The site on this antibiotic biosynthesis monooxygenase from Pasteurellaceae poses a problem of mixed chemistry. Its helices expose hydrophobic side chains beside acidic and basic ones, so a binder has to accommodate nonpolar surface and both signs of charge within a small area.

Target sequence: MSITVLATFQVKAEKVEDFLTACRELTEYTMKDKGVQTYELQRNNEDTNLFVFVERWESQADLDAHLATEHIKKAFPIFLECCQSEPVVQVFSPAF

Starting design, an 83-residue minibinder: SLKEVKEKTIYLAYPIILSQGLSEEDNQKYYDEVQEVIDYIKDELKNPTDLTKKEIKEYKKDLEFNKALKKVLEKRLKKLAEQ

Backbone model:
Amino acid sequence: MSITVLATFQVKAEKVEDFLTACRELTEYTMKDKGVQTYELQRNNEDTNLFVFVERWESQADLDAHLATEHIKKAFPIFLECCQSEPVVQVFSPAF
Amino acid sequence: SLKEVKEKTIYLAYPIILSQGLSEEDNQKYYDEVQEVIDYIKDELKNPTDLTKKEIKEYKKDLEFNKALKKVLEKRLKKLAEQ
């Protein structure tokens, strides 16, 4: 069953370029991960330091494997340095 | 072994990253487990004569990732203790 993930990042203003650089690299590698359907970083129009990855995965197992990849391991510490707080990750299933 | 570190890290990463509503007990459990992985890697790197250059690089990467997981858990546990 496909799932949707929203990963929200409140980024420190002075770290936005470092954050975007890490996200570009993460996106490039993630598009090769098994089961990925969508993996797009979106920027909030009102708070330009607020970002969300909008993700679709074919299964929970594919998401679990993605979280253990080398590109996630590289990116996660960078995200913690760039963000004001830990990223908020929410997982959704189809409501209908 | 490096394989064991990678397997344990997979087991830990999912509940820590995706399960932000964990109880204080669960967060403490994962903190202790992450700390055990950190300690194991540090011990392996102390006398690396049996490790290849690639294995050393991978251990160091996994060490930094587990330290990042630990930081998340530390902040959660501090916040929970203040409630």
């Amino acid at each position: 069953m496909s799932i949707t993930v929203l990963a929200t990042f409140q980024v420190k203003a002075e770290k936005v370029e470092d954050f975007l650089t890490a996200c570009r690299e993460l996106t490039e590698y993630t598009m090769k991960d098994k089961g990925v359907q969508t993996y797009e970083l979106q920027r909030n129009n009102e708070d330009t330091n607020l970002f969300v990855f909008v993700e679709r995965w074919e299964s929970q197992a594919d998401l679990d494997a993605h979280l253990a990849t080398e590109h996630i391991k590289k990116a996660f510490p960078i995200f913690l340095e760039c963000c004001q707080s830990e990223p908020v990750v929410q997982v959704f299933s189809p409501a209908f | 072994s490096l394989k064991e570190v990678k397997e344990k890290t997979i087991y830990l990463a999912y509940p820590i990253i995706l399960s932000q509503g964990l109880s204080e007990e669960d967060n403490q459990k994962y903190y202790d487990e992450v700390q055990e992985v950190i300690d194991y890697i540090k011990d392996e790197l102390k006398n690396p004569t049996d490790l290849t250059k690639k294995e050393i690089k991978e251990y160091k990467k996994d060490l930094e990732f587990n330290k990042a997981l630990k930081k998340v858990l530390e902040k959660r546990l501090k916040k929970l203790a203040e409630q």

All structures and effects on binding described here are computed predictions, not laboratory measurements. Each variant carries one substitution in the binder and is compared with the parent, the best design up to that point.

## Phe65 to Val

Phe65, in binder helix 3, rests against target Lys73 and Phe76. The Val variant is predicted to bind far less avidly than the parent and is set aside. No reliable bound arrangement emerges, which suggests that a short, branched side chain cannot replace the ring's broad contact.

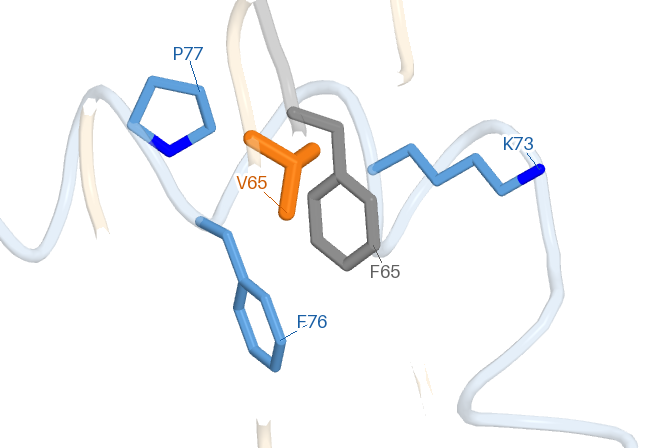
Phe65 to Val, with the old side chain in gray, the new one in orange, and target Lys73, Phe76 and Pro77 in blue. Throughout, dashed lines are the polar contacts of just the one model drawn; the description keeps to bonds found in a majority of the models.

## Ala68 to Phe

Binder Ala68, one turn along, lies against target Phe76 and Pro77. With Phe here, predicted affinity falls sharply relative to the parent, which is retained. The binder cannot be placed with confidence, probably because the ring needs more room than this close approach allows.

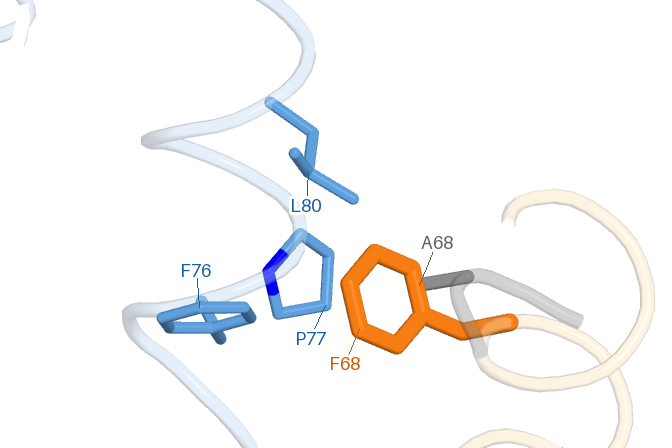
Ala68 to Phe, beside target Phe76, Pro77 and Leu80.

## Lys6 to Asn

Lys6, in binder helix 1, forms a salt bridge with target Glu70 but also sits near target Lys73. Binding after substitution with Asn is predicted to improve, and this variant becomes the parent. Asn6 hydrogen-bonds to Lys73, so turning a repulsion into a polar contact apparently outweighs the lost bridge.

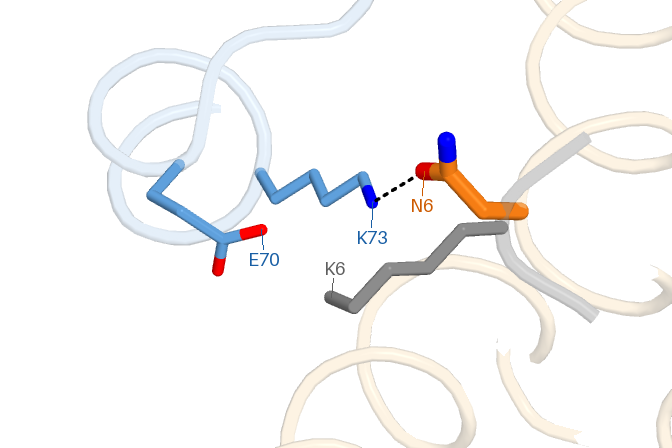
Lys6 to Asn, with target Glu70 and Lys73.

## Ala68 to Glu

Glu replaces binder Ala68, whose methyl group meets target Phe76 and Pro77. The variant is expected to bind much less avidly than the parent and is dropped. Its position on the target is uncertain; a carboxylate is plausibly both too large and too costly to bury here.

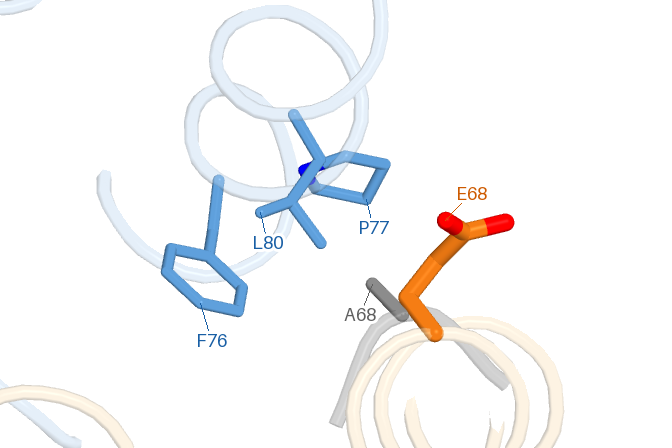
Ala68 to Glu, near target Phe76, Pro77 and Leu80.

## Tyr14 to Lys

Tyr14, in binder helix 1, hydrogen-bonds to target Gln60. With Lys in its place, computed affinity rises above the parent's, and the substitution is carried forward. Lys14 lies against target Asp64 and forms a salt bridge with it. Either the charge or the slimmer side chain could account for the gain.

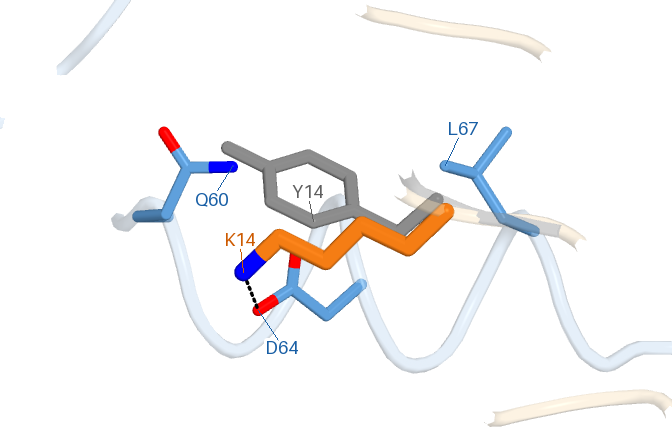
Tyr14 to Lys, with target Gln60, Asp64 and Leu67.

## Tyr40 to Phe

Tyr40, in binder helix 2, makes no consistent contact with the target. Predicted binding after substitution with Phe is essentially unchanged, and the parent stays. Phe40 is likewise out of contact, so the hydroxyl seems to matter little to the interface.

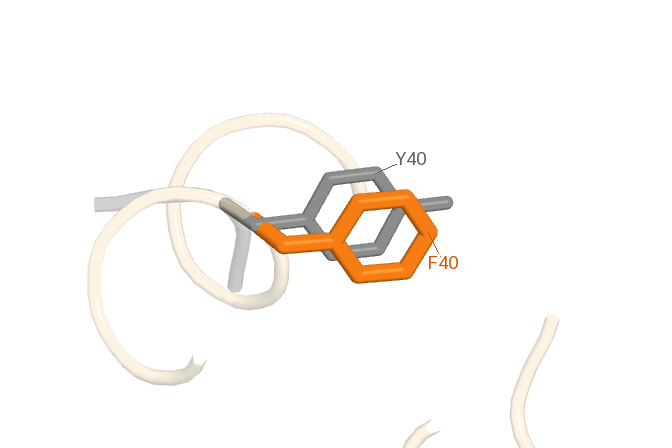
Tyr40 to Phe, with no target residue near enough to show.

## Arg76 to Asn

Arg76, in binder helix 3, forms a salt bridge with Glu86 in a target loop. The Asn variant is predicted to bind less avidly than the parent and is not kept. Asn76 only grazes Glu86, presumably lacking the reach and charge to hold it.

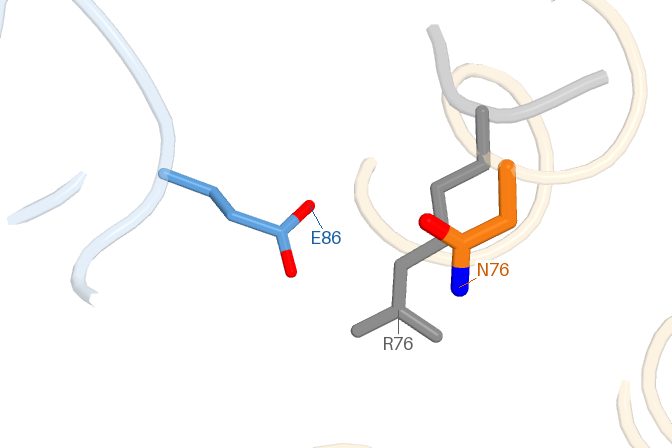
Arg76 to Asn, beside target Glu86.

## Val72 to Tyr

Val72, in binder helix 3, contacts target Phe76, Leu80 and Glu86. With Tyr here, modelled affinity decreases relative to the parent, so Val stays. Tyr72 keeps those partners and also touches target Pro87, hydrogen-bonding to its backbone. However, contacts shift elsewhere and binder Arg76 loses its salt bridge to Glu86, suggesting that the ring disrupts more than it adds.

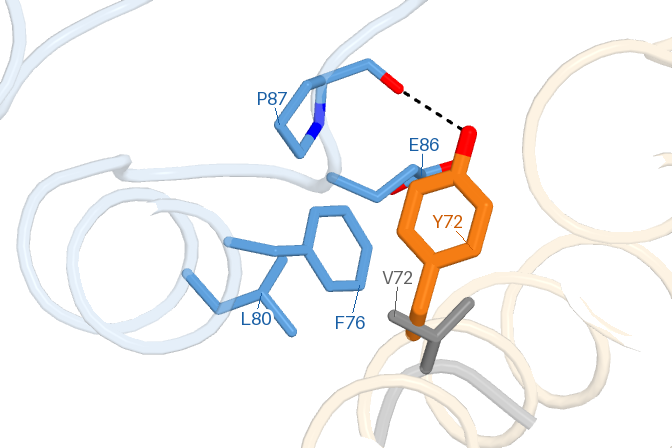
Val72 to Tyr, among target Phe76, Leu80, Glu86 and Pro87.

## Gln20 to Ser

Gln20, in a binder loop, brushes the target from Glu86 to Val89. Binding after the change to Ser is predicted to stay about the same, and the parent is retained. Ser20 has no persistent partner, implying that those glancing contacts contribute little.

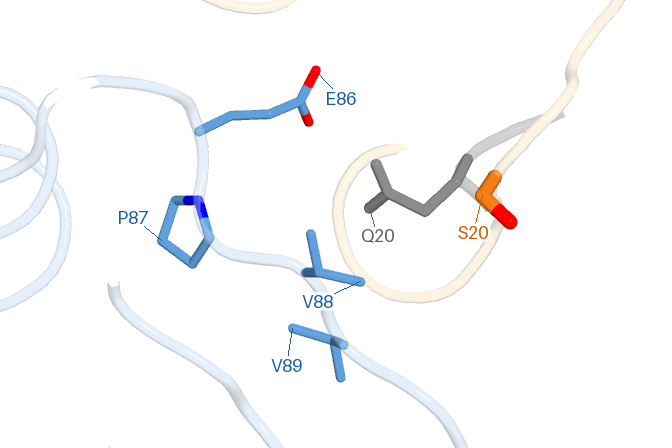
Gln20 to Ser, with target Glu86, Pro87, Val88 and Val89.

## Arg76 to His

His replaces binder Arg76, the salt-bridge partner of target Glu86. This variant is expected to bind less avidly than the parent and is set aside. His76 hydrogen-bonds to Glu86, but a shorter, mostly neutral side chain is probably a poor substitute for a full positive charge.

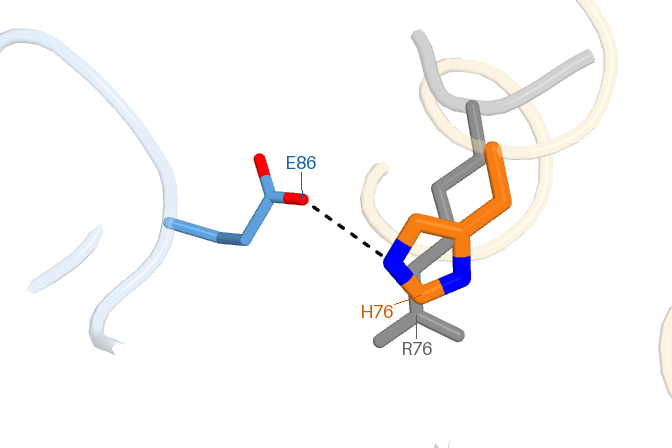
Arg76 to His, beside target Glu86.

## Ser19 to Asn

Ser19, in a binder loop, has no lasting contact with the target. With Asn here, predicted affinity increases, and the variant becomes the parent. Asn19 has no lasting contact either, so the contacts do not explain the gain.

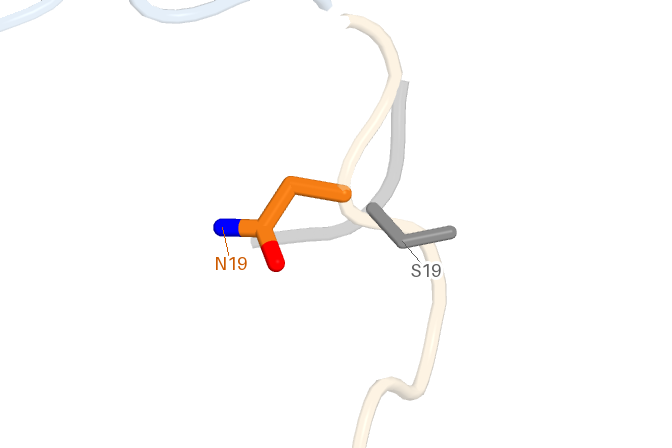
Ser19 to Asn, with no target residue close enough to draw.

## Ala68 to Lys

Lys replaces binder Ala68 opposite target Phe76 and Pro77. Modelled binding after this substitution is greatly reduced, and the parent stays. Lys68 still touches Pro77 and forms a salt bridge with target Glu81, but leaves Phe76. Elsewhere, binder Gln20 gains a hydrogen bond to the backbone of target Val89, and binder Val72 parts from target Glu86. The new polar contacts apparently cannot replace alanine's close fit.

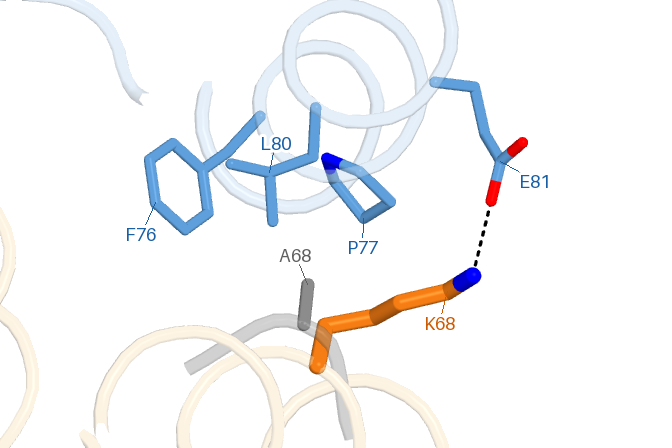
Ala68 to Lys, with target Phe76, Pro77, Leu80 and Glu81.

## Arg76 to Asn, with Asn19 present

Binder Arg76 still pairs with target Glu86 in the current parent. The Asn variant is again predicted to bind less avidly and is dropped. Asn76 holds no stable contact, and among other shifts binder Asp62 nears the like-charged target Glu70. The same result in two parents points to the lost salt bridge as the cause.

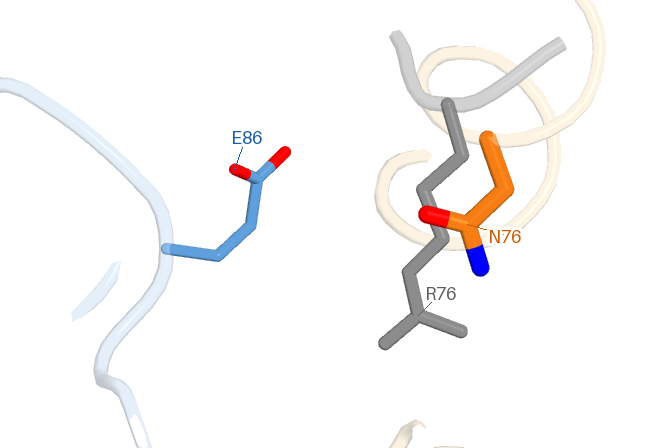
Arg76 to Asn, shown with target Glu86.

## Asp62 to Lys

Asp62, in binder helix 3, forms a salt bridge with target Lys73. With Lys here, computed affinity drops far below the parent's, so Asp stays. Lys62 pairs with target Glu70 but presses against the positive Lys73. Binder Lys61 also loses its bridge to Glu70, and binder Glu58 comes near that acid. The charge reversal seems to upset the whole local network.

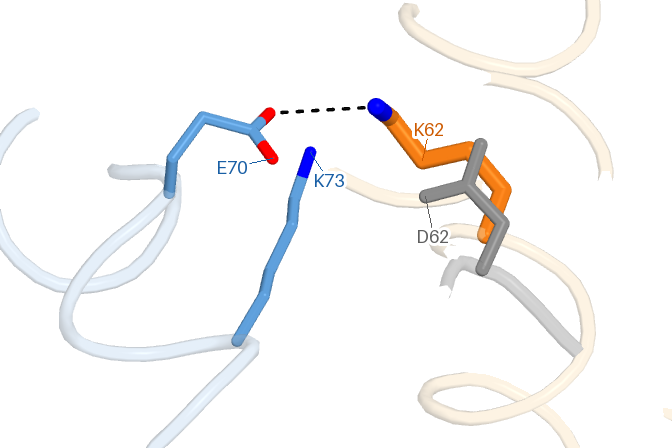
Asp62 to Lys, with target Glu70 and Lys73.

## Val72 to Ala

Ala replaces binder Val72, which touches target Phe76, Leu80 and Glu86. Binding after this substitution is predicted to weaken, and the parent is retained. Ala72 reaches only Glu86, probably leaving the hydrophobic patch too thinly covered.

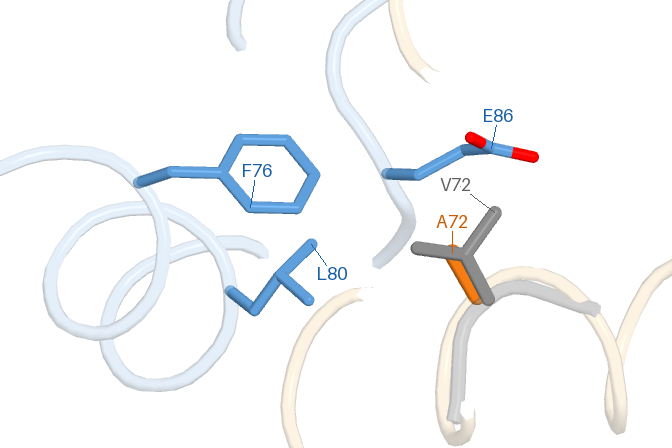
Val72 to Ala, near target Phe76, Leu80 and Glu86.

## Lys61 to Ile

Lys61, in binder helix 3, forms a salt bridge with target Glu70. The Ile variant is expected to bind more avidly than the parent and is carried forward. Ile61 nestles against target Glu70, Lys73 and Lys74, plausibly along their hydrocarbon stems. This wider packing appears to outweigh both the lost bridge and a new like-charge approach between binder Lys57 and target Lys74.

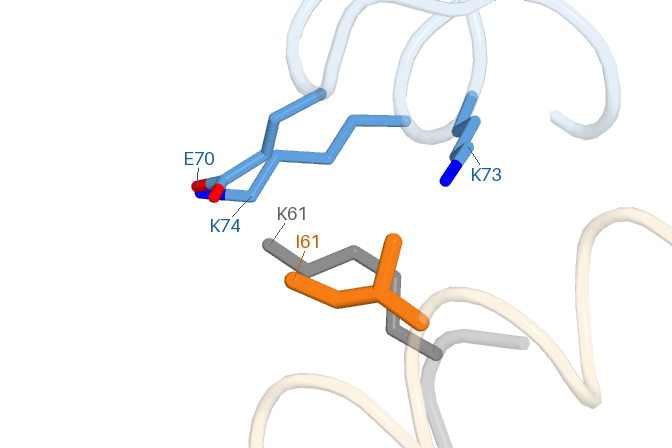
Lys61 to Ile, with target Glu70, Lys73 and Lys74.

## Val72 to Leu

Leu replaces binder Val72 against target Phe76, Leu80 and Glu86. Predicted affinity roughly matches that of the parent, which stays. Leu72 keeps Leu80 and Glu86 but not Phe76, while binder Ile17 picks up target Val89. A medium aliphatic side chain that reaches Leu80 seems sufficient.

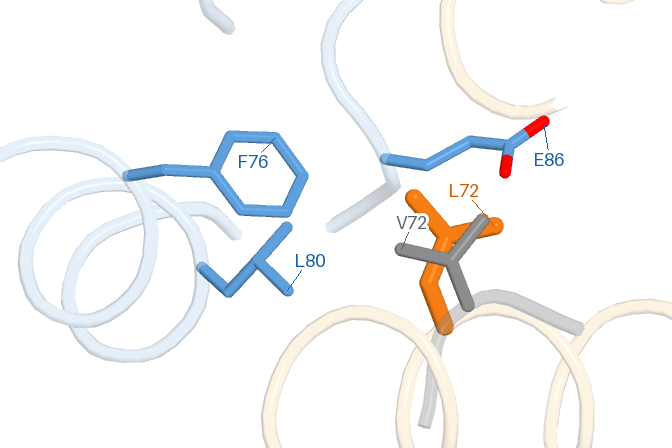
Val72 to Leu, beside target Phe76, Leu80 and Glu86.

## Lys14 to Ile

Binder Lys14 lies against target Asp64 and pairs with its charge. Computed binding after substitution with Ile improves, and the change is kept. Ile14 touches Asp64 without a salt bridge, and binder Leu18 loses contact with target Val89. Since Lys outranks Tyr and Ile outranks Lys, compact packing probably matters more here than charge.

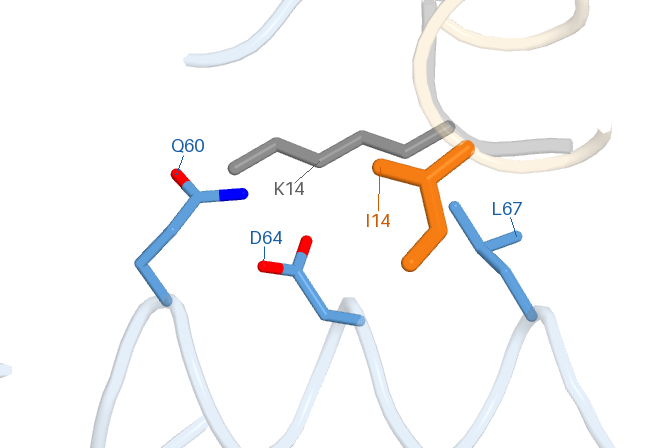
Lys14 to Ile, with target Gln60, Asp64 and Leu67.

## The best design and what the target favors

The best design carries Lys6 to Asn, Tyr14 to Ile, Ser19 to Asn and Lys61 to Ile. It is predicted to bind far better than the starting design, through a confidently modelled interface.

Final sequence: SLKEVNEKTIYLAIPIILNQGLSEEDNQKYYDEVQEVIDYIKDELKNPTDLTKKEIKEYKIDLEFNKALKKVLEKRLKKLAEQ

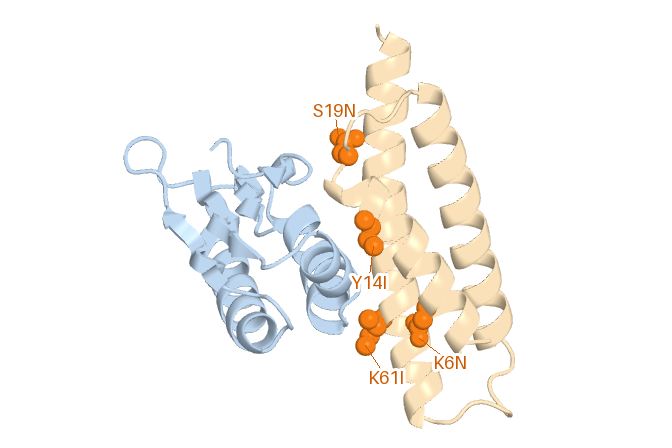
The final complex, with the target in pale blue, the binder in pale orange and the side chains that differ from the start as orange spheres.

The predictions favor a hydrophobic center around target Phe76, supplied by binder Ile17, Phe65, Ala68, Leu69 and Val72. Within it, they prefer the aromatic ring at position 65, a very small side chain at 68, and Val or Leu at 72. Binder Ile10 and Leu18 extend the packing to target Ala68 and Leu67, respectively, although no variant tests them.

Around this center, the predictions favor two salt bridges, binder Asp62 to target Lys73 and binder Arg76 to target Glu86. At other charged surfaces they prefer neutral binder residues, with Asn at position 6 and Ile at 14 and 61 each outranking a salt-bridging Lys. Asn is also preferred at binder position 19, for no evident reason. The substitutions to avoid are those that shrink binder position 65, add bulk or charge at 68, make 72 much larger or smaller, reverse the charge at 62, or remove it at 76.